# Designing a minibinder against the RNA polymerase omega subunit

The site on the bacterial RNA polymerase omega subunit posed a problem of mixed chemistry. A binder had to cover a largely nonpolar helical surface, including Phe17, Thr20, Leu21, Ala24 and Leu50, while accommodating the positive charges of Arg16, Arg25, Arg28 and Lys44 around it.

Target sequence: MARVTVEDCLEHVDNRFELTLVAARRARQLASGAAPEVEPGRDKNTVIALREVAAGKVSRAILDEQMPPPLPNFPGAANREATGAEDAAGE

Starting minibinder, 72 residues: PSEAMRDMMMREMLEHPEIFRDLAVELGGVSPREFERFFRRDVRRMREEGVSPAEAGRDFARFMEEAERRRQ

Predicted complex (target, then binder):
């Protein structure tokens, strides 16, 4: 398979931000055992994901399918609970 | 991009930074070192300055757009 370009992918997603997010989510799906929609060869999951987007096999719809993974122990993760409670109680 | 999408991007990037590094290289012609410097700076900003994940995700979008402009 020839090398994939950003322009090839942008025929199927709206912008680079969306492309990056879709490709990252798909690469994660592949790492978790999802079957590639294109022939994987020896490509990394990120390259496979980009090839899938360029071929029109994968779209932004995958962002709606998945459960979010838990966040790592990042400063501010605990504040999310407090912030969420305040938002729910506030206006 | 929406605040929800920026937040989602940053949350995914924090969990799997190597994926986003590889994508930045593949999509934008950004070196791994450039991505790592950018990412480390944004993590520091969130830790020390209270920058939200959504705001940090906006920085990534600008970083990728700027790299694309250099290629054109």
């Amino acid at each position: 398979m020839a090398r994939v370009t950003v322009e090839d992918c942008l025929e199927h997603v709206d912008n680079r931000f969306e492309l990056t997010l879709v490709a990252a989510r798909r690469a994660r799906q592949l790492a978790s055992g999802a079957a590639p929609e294109v022939e994987p060869g020896r490509d990394k999951n990120t390259v496979i994901a980009l090839r899938e987007v360029a071929a029109g096999k994968v779209s932004r719809a995958i962002l709606d399918e998945q459960m979010p993974p838990p966040l790592p122990n990042f400063p501010g993760a605990a504040n999310r609970e407090a912030t969420g409670a305040e938002d729910a109680a506030g206006e | 991009p929406s605040e929800a999408m920026r937040d989602m991007m940053m949350r995914e990037m924090l969990e799997h930074p190597e994926i986003f590094r590889d994508l930045a290289v593949e999509l934008g012609g950004v070196s791994p070192r450039e991505f790592e410097r950018f990412f480390r700076r944004d993590v520091r900003r969130m830790r020390e300055e209270g920058v939200s994940p959504a705001e940090a995700g906006r920085d990534f979008a600008r970083f990728m757009e700027e790299a694309e402009r250099r290629r054109q």

All structures and binding effects described here came from computation, and none was measured. Each round applied substitutions to the incumbent, the best design up to that point.

## Round 1: P1Y+M9I

The prediction was that P1Y+M9I weakened binding. At the binder's N-terminus, Tyr1 kept proline's contact with target Phe17 and added Asn15. In helix 1, Ile9 met the same target residues as methionine: Phe17, Thr20 and Leu21. These contacts did not explain the decline.

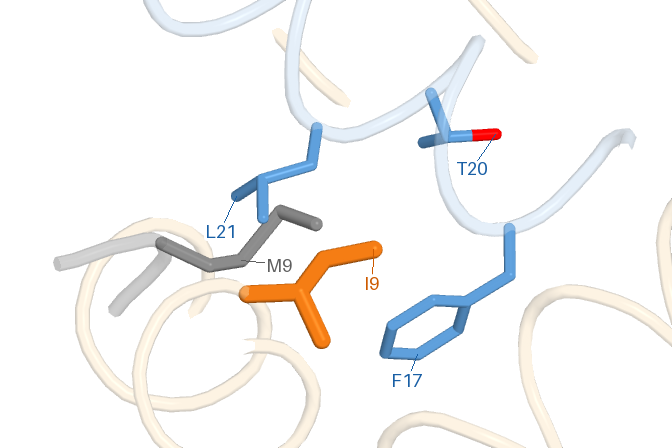
M9I beside target Phe17, Thr20 and Leu21, with the old side chain gray, the new one orange and target residues blue. Only one of the repeated predictions is pictured each time, with dashes for its possible hydrogen bonds; only those that persist from model to model count as bonds in the text.

## Round 2: D22T+E26V

Variant D22T+E26V was classed as preserving predicted affinity. In binder helix 2, Thr22 still touched target Thr46 but gave up aspartate's salt bridge to Lys44, while Val26 took over glutamate's contact with Leu50. Neither acid appeared essential, and the starting design stayed.

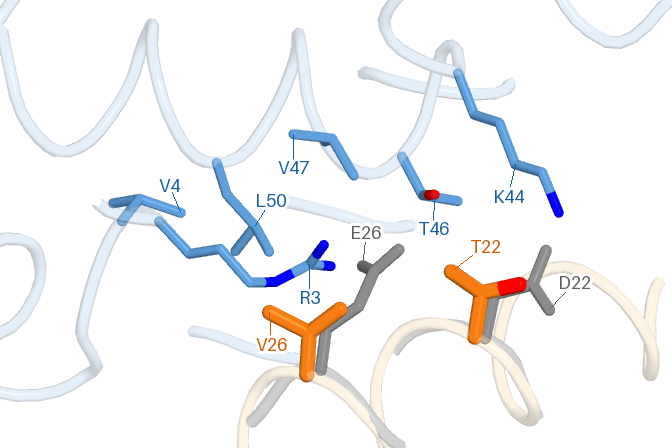
D22T and E26V near target Lys44, Thr46, Val47 and Leu50.

## Round 3: F20E

F20E seemed to diminish affinity in the model. Binder Phe20, in helix 2, had rested on target Thr20 and Ala24, which glutamate hardly reached. A carboxylate was probably a poor replacement for a broad nonpolar ring over these small side chains.

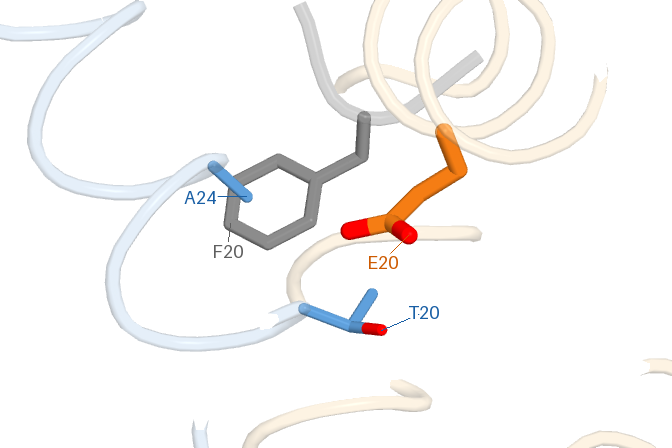
F20E opposite target Thr20 and Ala24.

## Round 4: M10F+E26R+G28P

Binding was expected to weaken with M10F+E26R+G28P. Binder position 10 stayed off the interface, Arg26 added target Val47 to the Leu50 contact, and Pro28 reached Val6, where glycine had made no lasting contact. Proline may have strained helix 2, but its effect was not isolated.

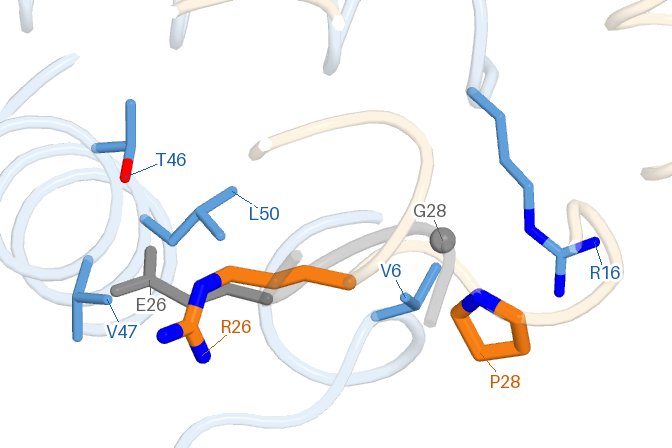
E26R and G28P with target Val6, Arg16, Thr46, Val47 and Leu50.

## Round 5: L14A+E15D+E26D

L14A+E15D+E26D was computed to be affinity-preserving and was not kept. Binder position 14 had no stable target contact before or after. The shorter Asp15 lost the salt bridge to target Arg28, and Asp26 traded contact with Leu50 for a hydrogen bond to Thr46. The bridge from position 15 thus looked dispensable.

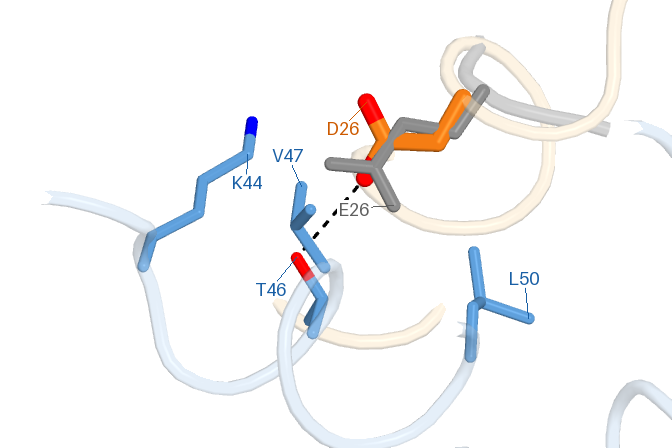
E26D near target Lys44, Thr46, Val47 and Leu50.

## Round 6: E15Q+E26R

E15Q+E26R appeared to enhance predicted affinity and became the incumbent. Binder Gln15 exchanged the salt bridge to target Arg28 for contact with Pro69, whose backbone also gained a hydrogen bond from binder Arg11. Arg26 left target Leu50 and sat near Lys44, a normally unfavorable pairing of like charges. Engagement of the target's proline-rich loop may have supplied the gain, though neither substitution could be credited alone.

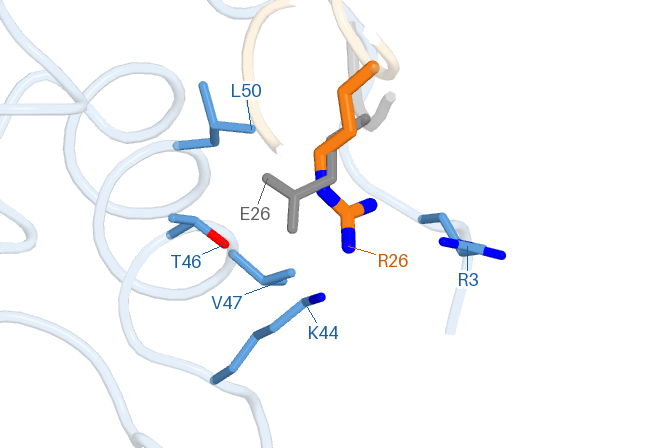
E26R near target Lys44, Thr46, Val47 and Leu50.

## Round 7: M10F+G28F+M46L

The model suggested that M10F+G28F+M46L weakened binding. Binder Phe10 remained off the interface, while Phe28 reached target Arg16 and Phe17, which glycine had not. Leu46, in binder helix 3, lost methionine's contact with target Phe74, and binder Arg11 lost its hydrogen bond to Pro69. The losses may have outweighed the new ring's packing.

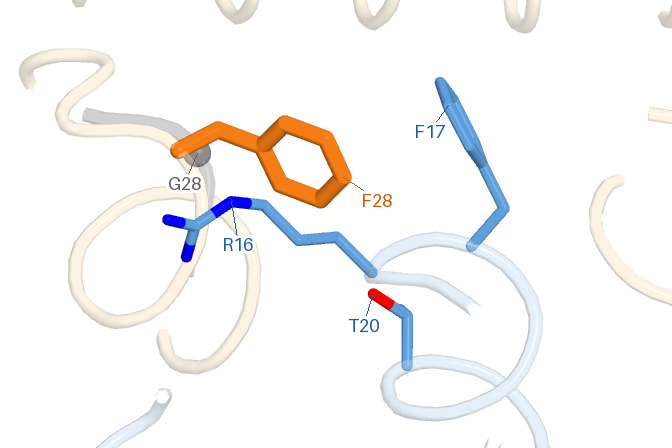
G28F beside target Arg16, Phe17 and Thr20.

## Round 8: D7E+G28F

Variant D7E+G28F was rated affinity-lowering by the calculation. Neither acid at binder position 7 held a target contact. Phe28 again met target Arg16 and Phe17, but helix 1 rearranged, with binder Arg6 leaving Phe17 and Met5 moving onto it from Leu21. In this background the ring may have displaced useful packing.

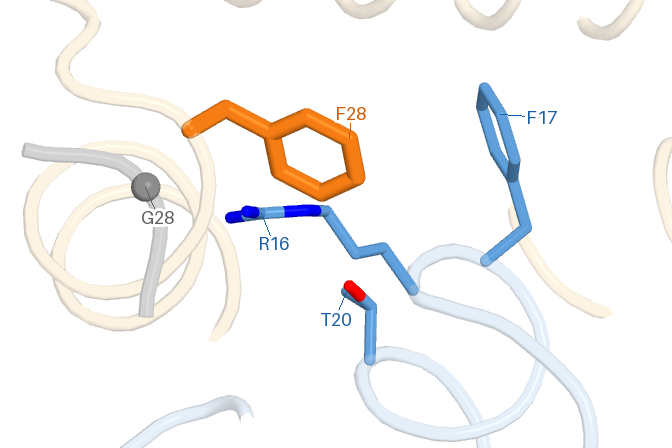
G28F with target Arg16, Phe17 and Thr20.

## Round 9: F20L

F20L looked set to diminish predicted affinity. Binder Leu20 still touched target Ala24 but no longer reached Thr20. Taken with F20E, this suggested that hydrophobicity alone was insufficient and that the position needed the ring's reach across both residues.

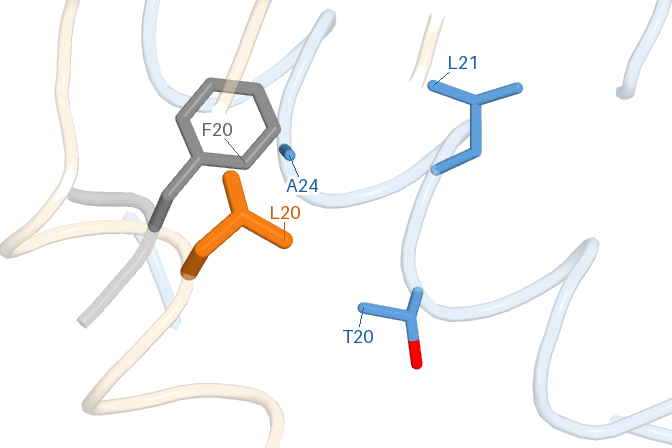
F20L facing target Thr20, Leu21 and Ala24.

## Round 10: E36D+M46L

The prediction was that E36D+M46L left binding about unchanged, so the incumbent stayed. Both substitutions lay in binder helix 3. Position 36 remained clear of the target, and Leu46 kept methionine's contact with target Phe74, consistent with a conservative exchange.

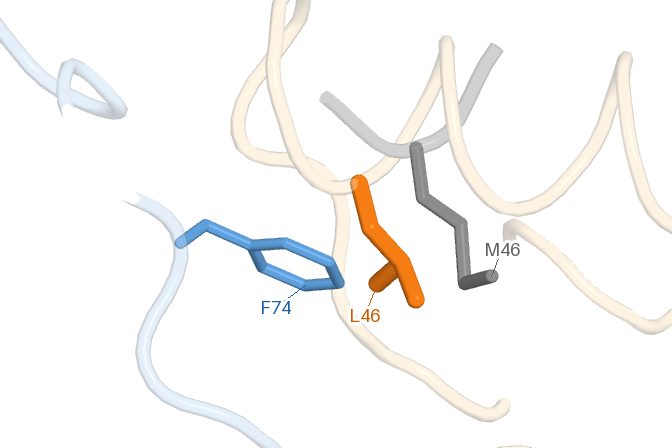
M46L beside target Phe74.

## Round 11: A67R

Variant A67R was computed to be affinity-lowering. Ala67, in binder helix 4, had touched target Arg16 and hydrogen-bonded to it through the backbone. Arginine kept neither interaction, and binder Asp22 lost its salt bridge to target Lys44. A long cation was plausibly too bulky or too repulsive beside Arg16.

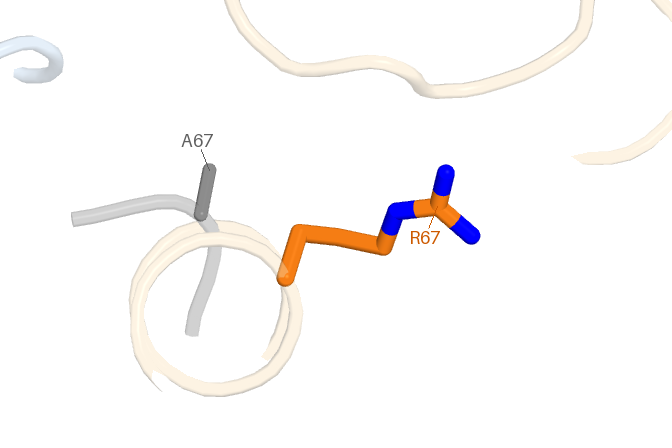
A67R, with the old binder laid onto the new pose and no target residue close enough to draw.

## Round 12: R6Y+R26E+A61L

R6Y+R26E+A61L seemed to reduce modelled affinity. Binder Tyr6 kept arginine's contact with target Phe17, and Leu61, in helix 4, added Arg16 to alanine's Phe17 contact. Restoring Glu26 removed the like-charge pairing with target Lys44 and brought packing against Val47 and Leu50. These local changes looked benign, although binder Met5 lost target Glu18 and Leu21.

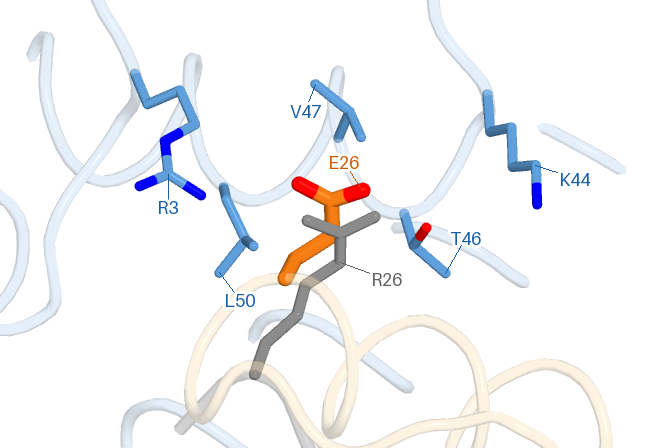
R26E near target Lys44, Thr46, Val47 and Leu50.

## Round 13: R11Q+R26E

Weaker binding was predicted for R11Q+R26E. Binder Arg11 had lain against target Pro68, Pro69 and Leu71 and hydrogen-bonded to the Pro69 backbone, all of which glutamine lost. Glu26 returned to target Val47 and Leu50, and the pose shifted. Release of the loop was a plausible cause, confounded by the change at position 26.

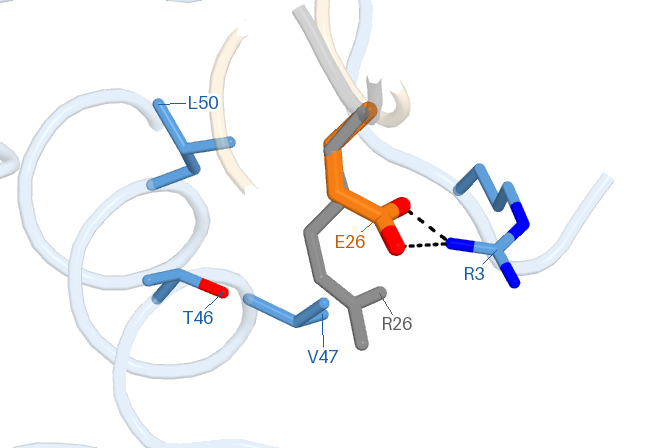
R26E near target Thr46, Val47 and Leu50, with the old binder laid onto the new pose.

## Round 14: M9A+E18D

M9A+E18D was classed as affinity-preserving in the model and was not carried forward. Binder Ala9 lost target Thr20 but still touched Phe17 and Leu21, while position 18 stayed off the interface. Methionine's length was apparently unnecessary here.

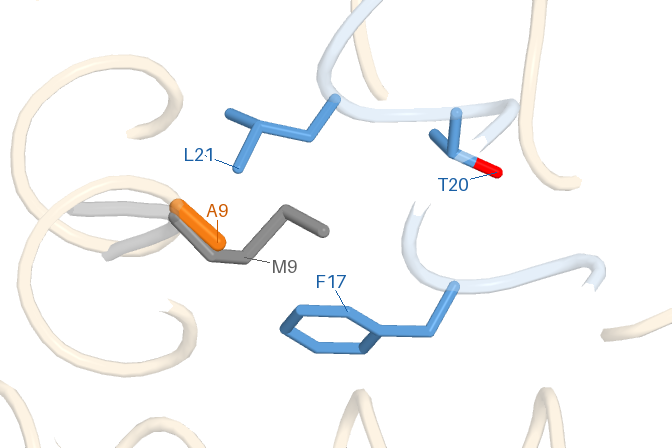
M9A facing target Phe17, Thr20 and Leu21.

## Round 15: R26E+A61Q

R26E+A61Q appeared to diminish predicted affinity. Binder Gln61 kept alanine's contact with target Phe17, and Glu26 again left Lys44 for Val47 and Leu50. Binder helix 1 lost contacts with target Pro69 and Pro72. Every return to Glu26 had now fared worse, hinting at a preference for arginine, though each came with other substitutions.

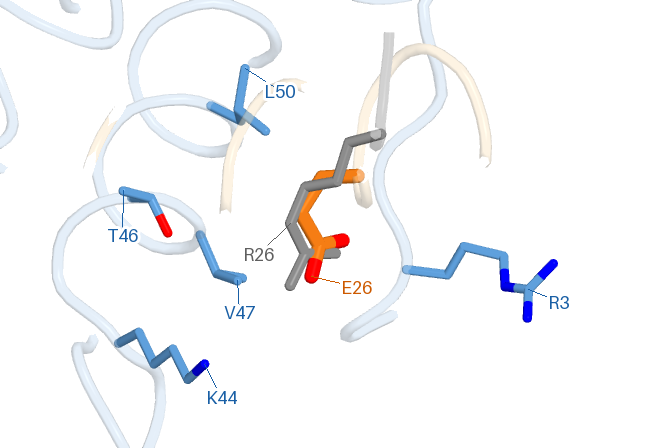
R26E with target Lys44, Thr46, Val47 and Leu50.

## Round 16: L23Y+F60L+A61G

The model indicated that L23Y+F60L+A61G greatly weakened binding. Binder Leu23 had nestled among target Thr20, Ala23, Ala24, Thr46 and Leu50. Tyrosine added hydrogen bonds to the Ala23 and Thr46 backbones but lost Thr20. In binder helix 4, Leu60 lost phenylalanine's contacts with target Phe17 and Thr20, and Gly61 only grazed Phe17. The new hydrogen bonds apparently could not offset the lost packing, and glycine may also have loosened the helix.

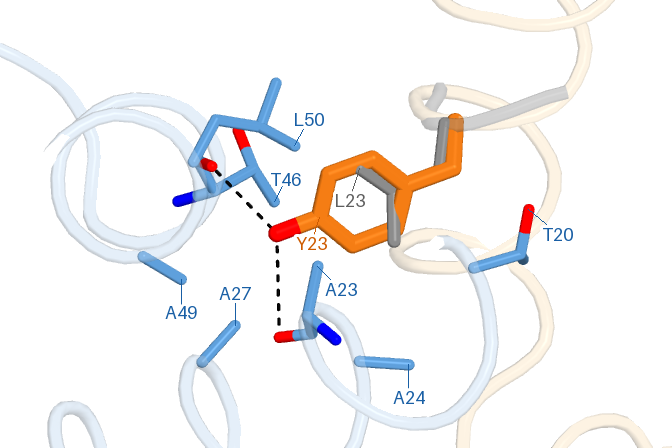
L23Y among target Thr20, Ala23, Ala24, Ala27, Thr46, Ala49 and Leu50.

## Round 17: A24L

Variant A24L was computed to be affinity-enhancing and became the incumbent. Binder Ala24, in helix 2, had made no lasting target contact, whereas leucine reached target Thr20. The backbones of binder Leu24 and Gly28 also formed hydrogen bonds with target Arg16. The larger side chain probably filled unused space, and the gain came despite losing the hydrogen bond from binder Arg11 to target Pro69.

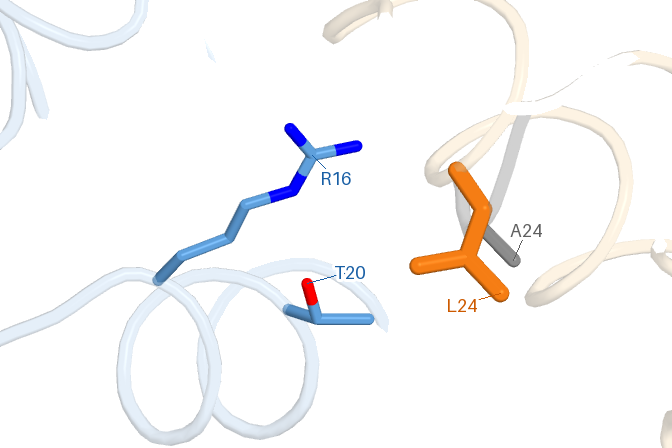
A24L beside target Arg16 and Thr20.

## Round 18: R6F+G28F+M46L

R6F+G28F+M46L seemed to enhance modelled affinity and was carried forward. Binder Phe6 replaced arginine against target Phe17, and Phe28 traded glycine's backbone hydrogen bond to Arg16 for packing against Arg16 and Phe17. Position 46 had no stable target contact before or after. The pose shifted, with binder Glu12 settling against target Ala24 and Arg25. Since G28F had appeared in weaker variants in rounds 7 and 8, any benefit from it may have depended on Phe6 or Leu24.

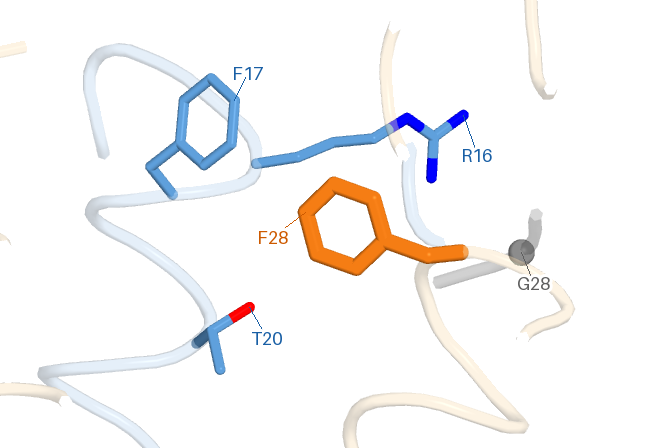
G28F near target Arg16, Phe17 and Thr20, with the old binder laid onto the new pose.

## Round 19: R11I+Q15Y+F28E

R11I+Q15Y+F28E was predicted to weaken binding greatly. Binder Ile11 kept the contact with target Leu71. Tyr15 left target Arg28 for Pro69 and Pro72 and hydrogen-bonded to the Pro70 backbone. Glu28 formed a salt bridge with target Arg16 but gave up Phe17, and binder Glu12 lost its bridge to Arg28. The new polar bonds apparently did not repay these losses, though no substitution could be blamed alone.

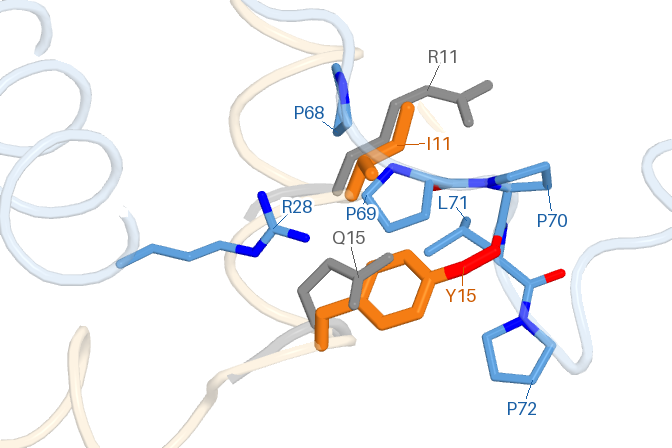
R11I and Q15Y with target Arg28 and the Pro68 to Pro72 loop.

## The final design

The best design was that of round 18, carrying R6F+E15Q+A24L+E26R+G28F+M46L. Its predicted binding was far better than that of the start, and its interface was modelled with confidence.

Final sequence: PSEAMFDMMMREMLQHPEIFRDLLVRLFGVSPREFERFFRRDVRRLREEGVSPAEAGRDFARFMEEAERRRQ

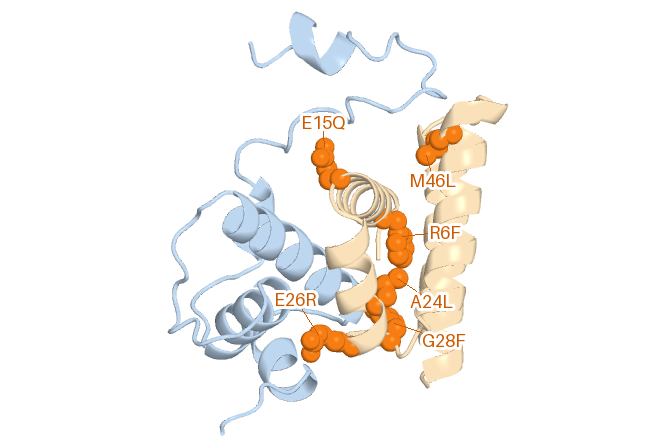
The final complex, with the target pale blue, the binder pale orange and side chains that differ from the start as orange spheres.

## What the predictions favored

The predictions favored nonpolar coverage of the target helix running from Phe17 to Ala24. The clearest evidence came from single substitutions: binder position 20 preferred phenylalanine across target Thr20 and Ala24, and position 24 preferred leucine to alanine. Binder Leu23 sat against target Ala23, Ala24, Thr46 and Leu50. Phe6 and Phe28 flanked target Phe17, although they were favored only as part of a combination.

At the edges, the best design kept salt bridges from binder Glu12 to target Arg25 and Arg28, and from binder Asp22 to target Lys44, the latter apparently replaceable. Binder Arg11 met the target's proline-rich loop, and Gln15 with Arg26 was favored as a pair. Position 9 tolerated alanine.

The predictions argued against a smaller or charged residue at binder position 20 and against arginine at position 67. Less conclusively, they discouraged trimming positions 60 and 61, or trading nonpolar packing for polar bonds at positions 23 and 28.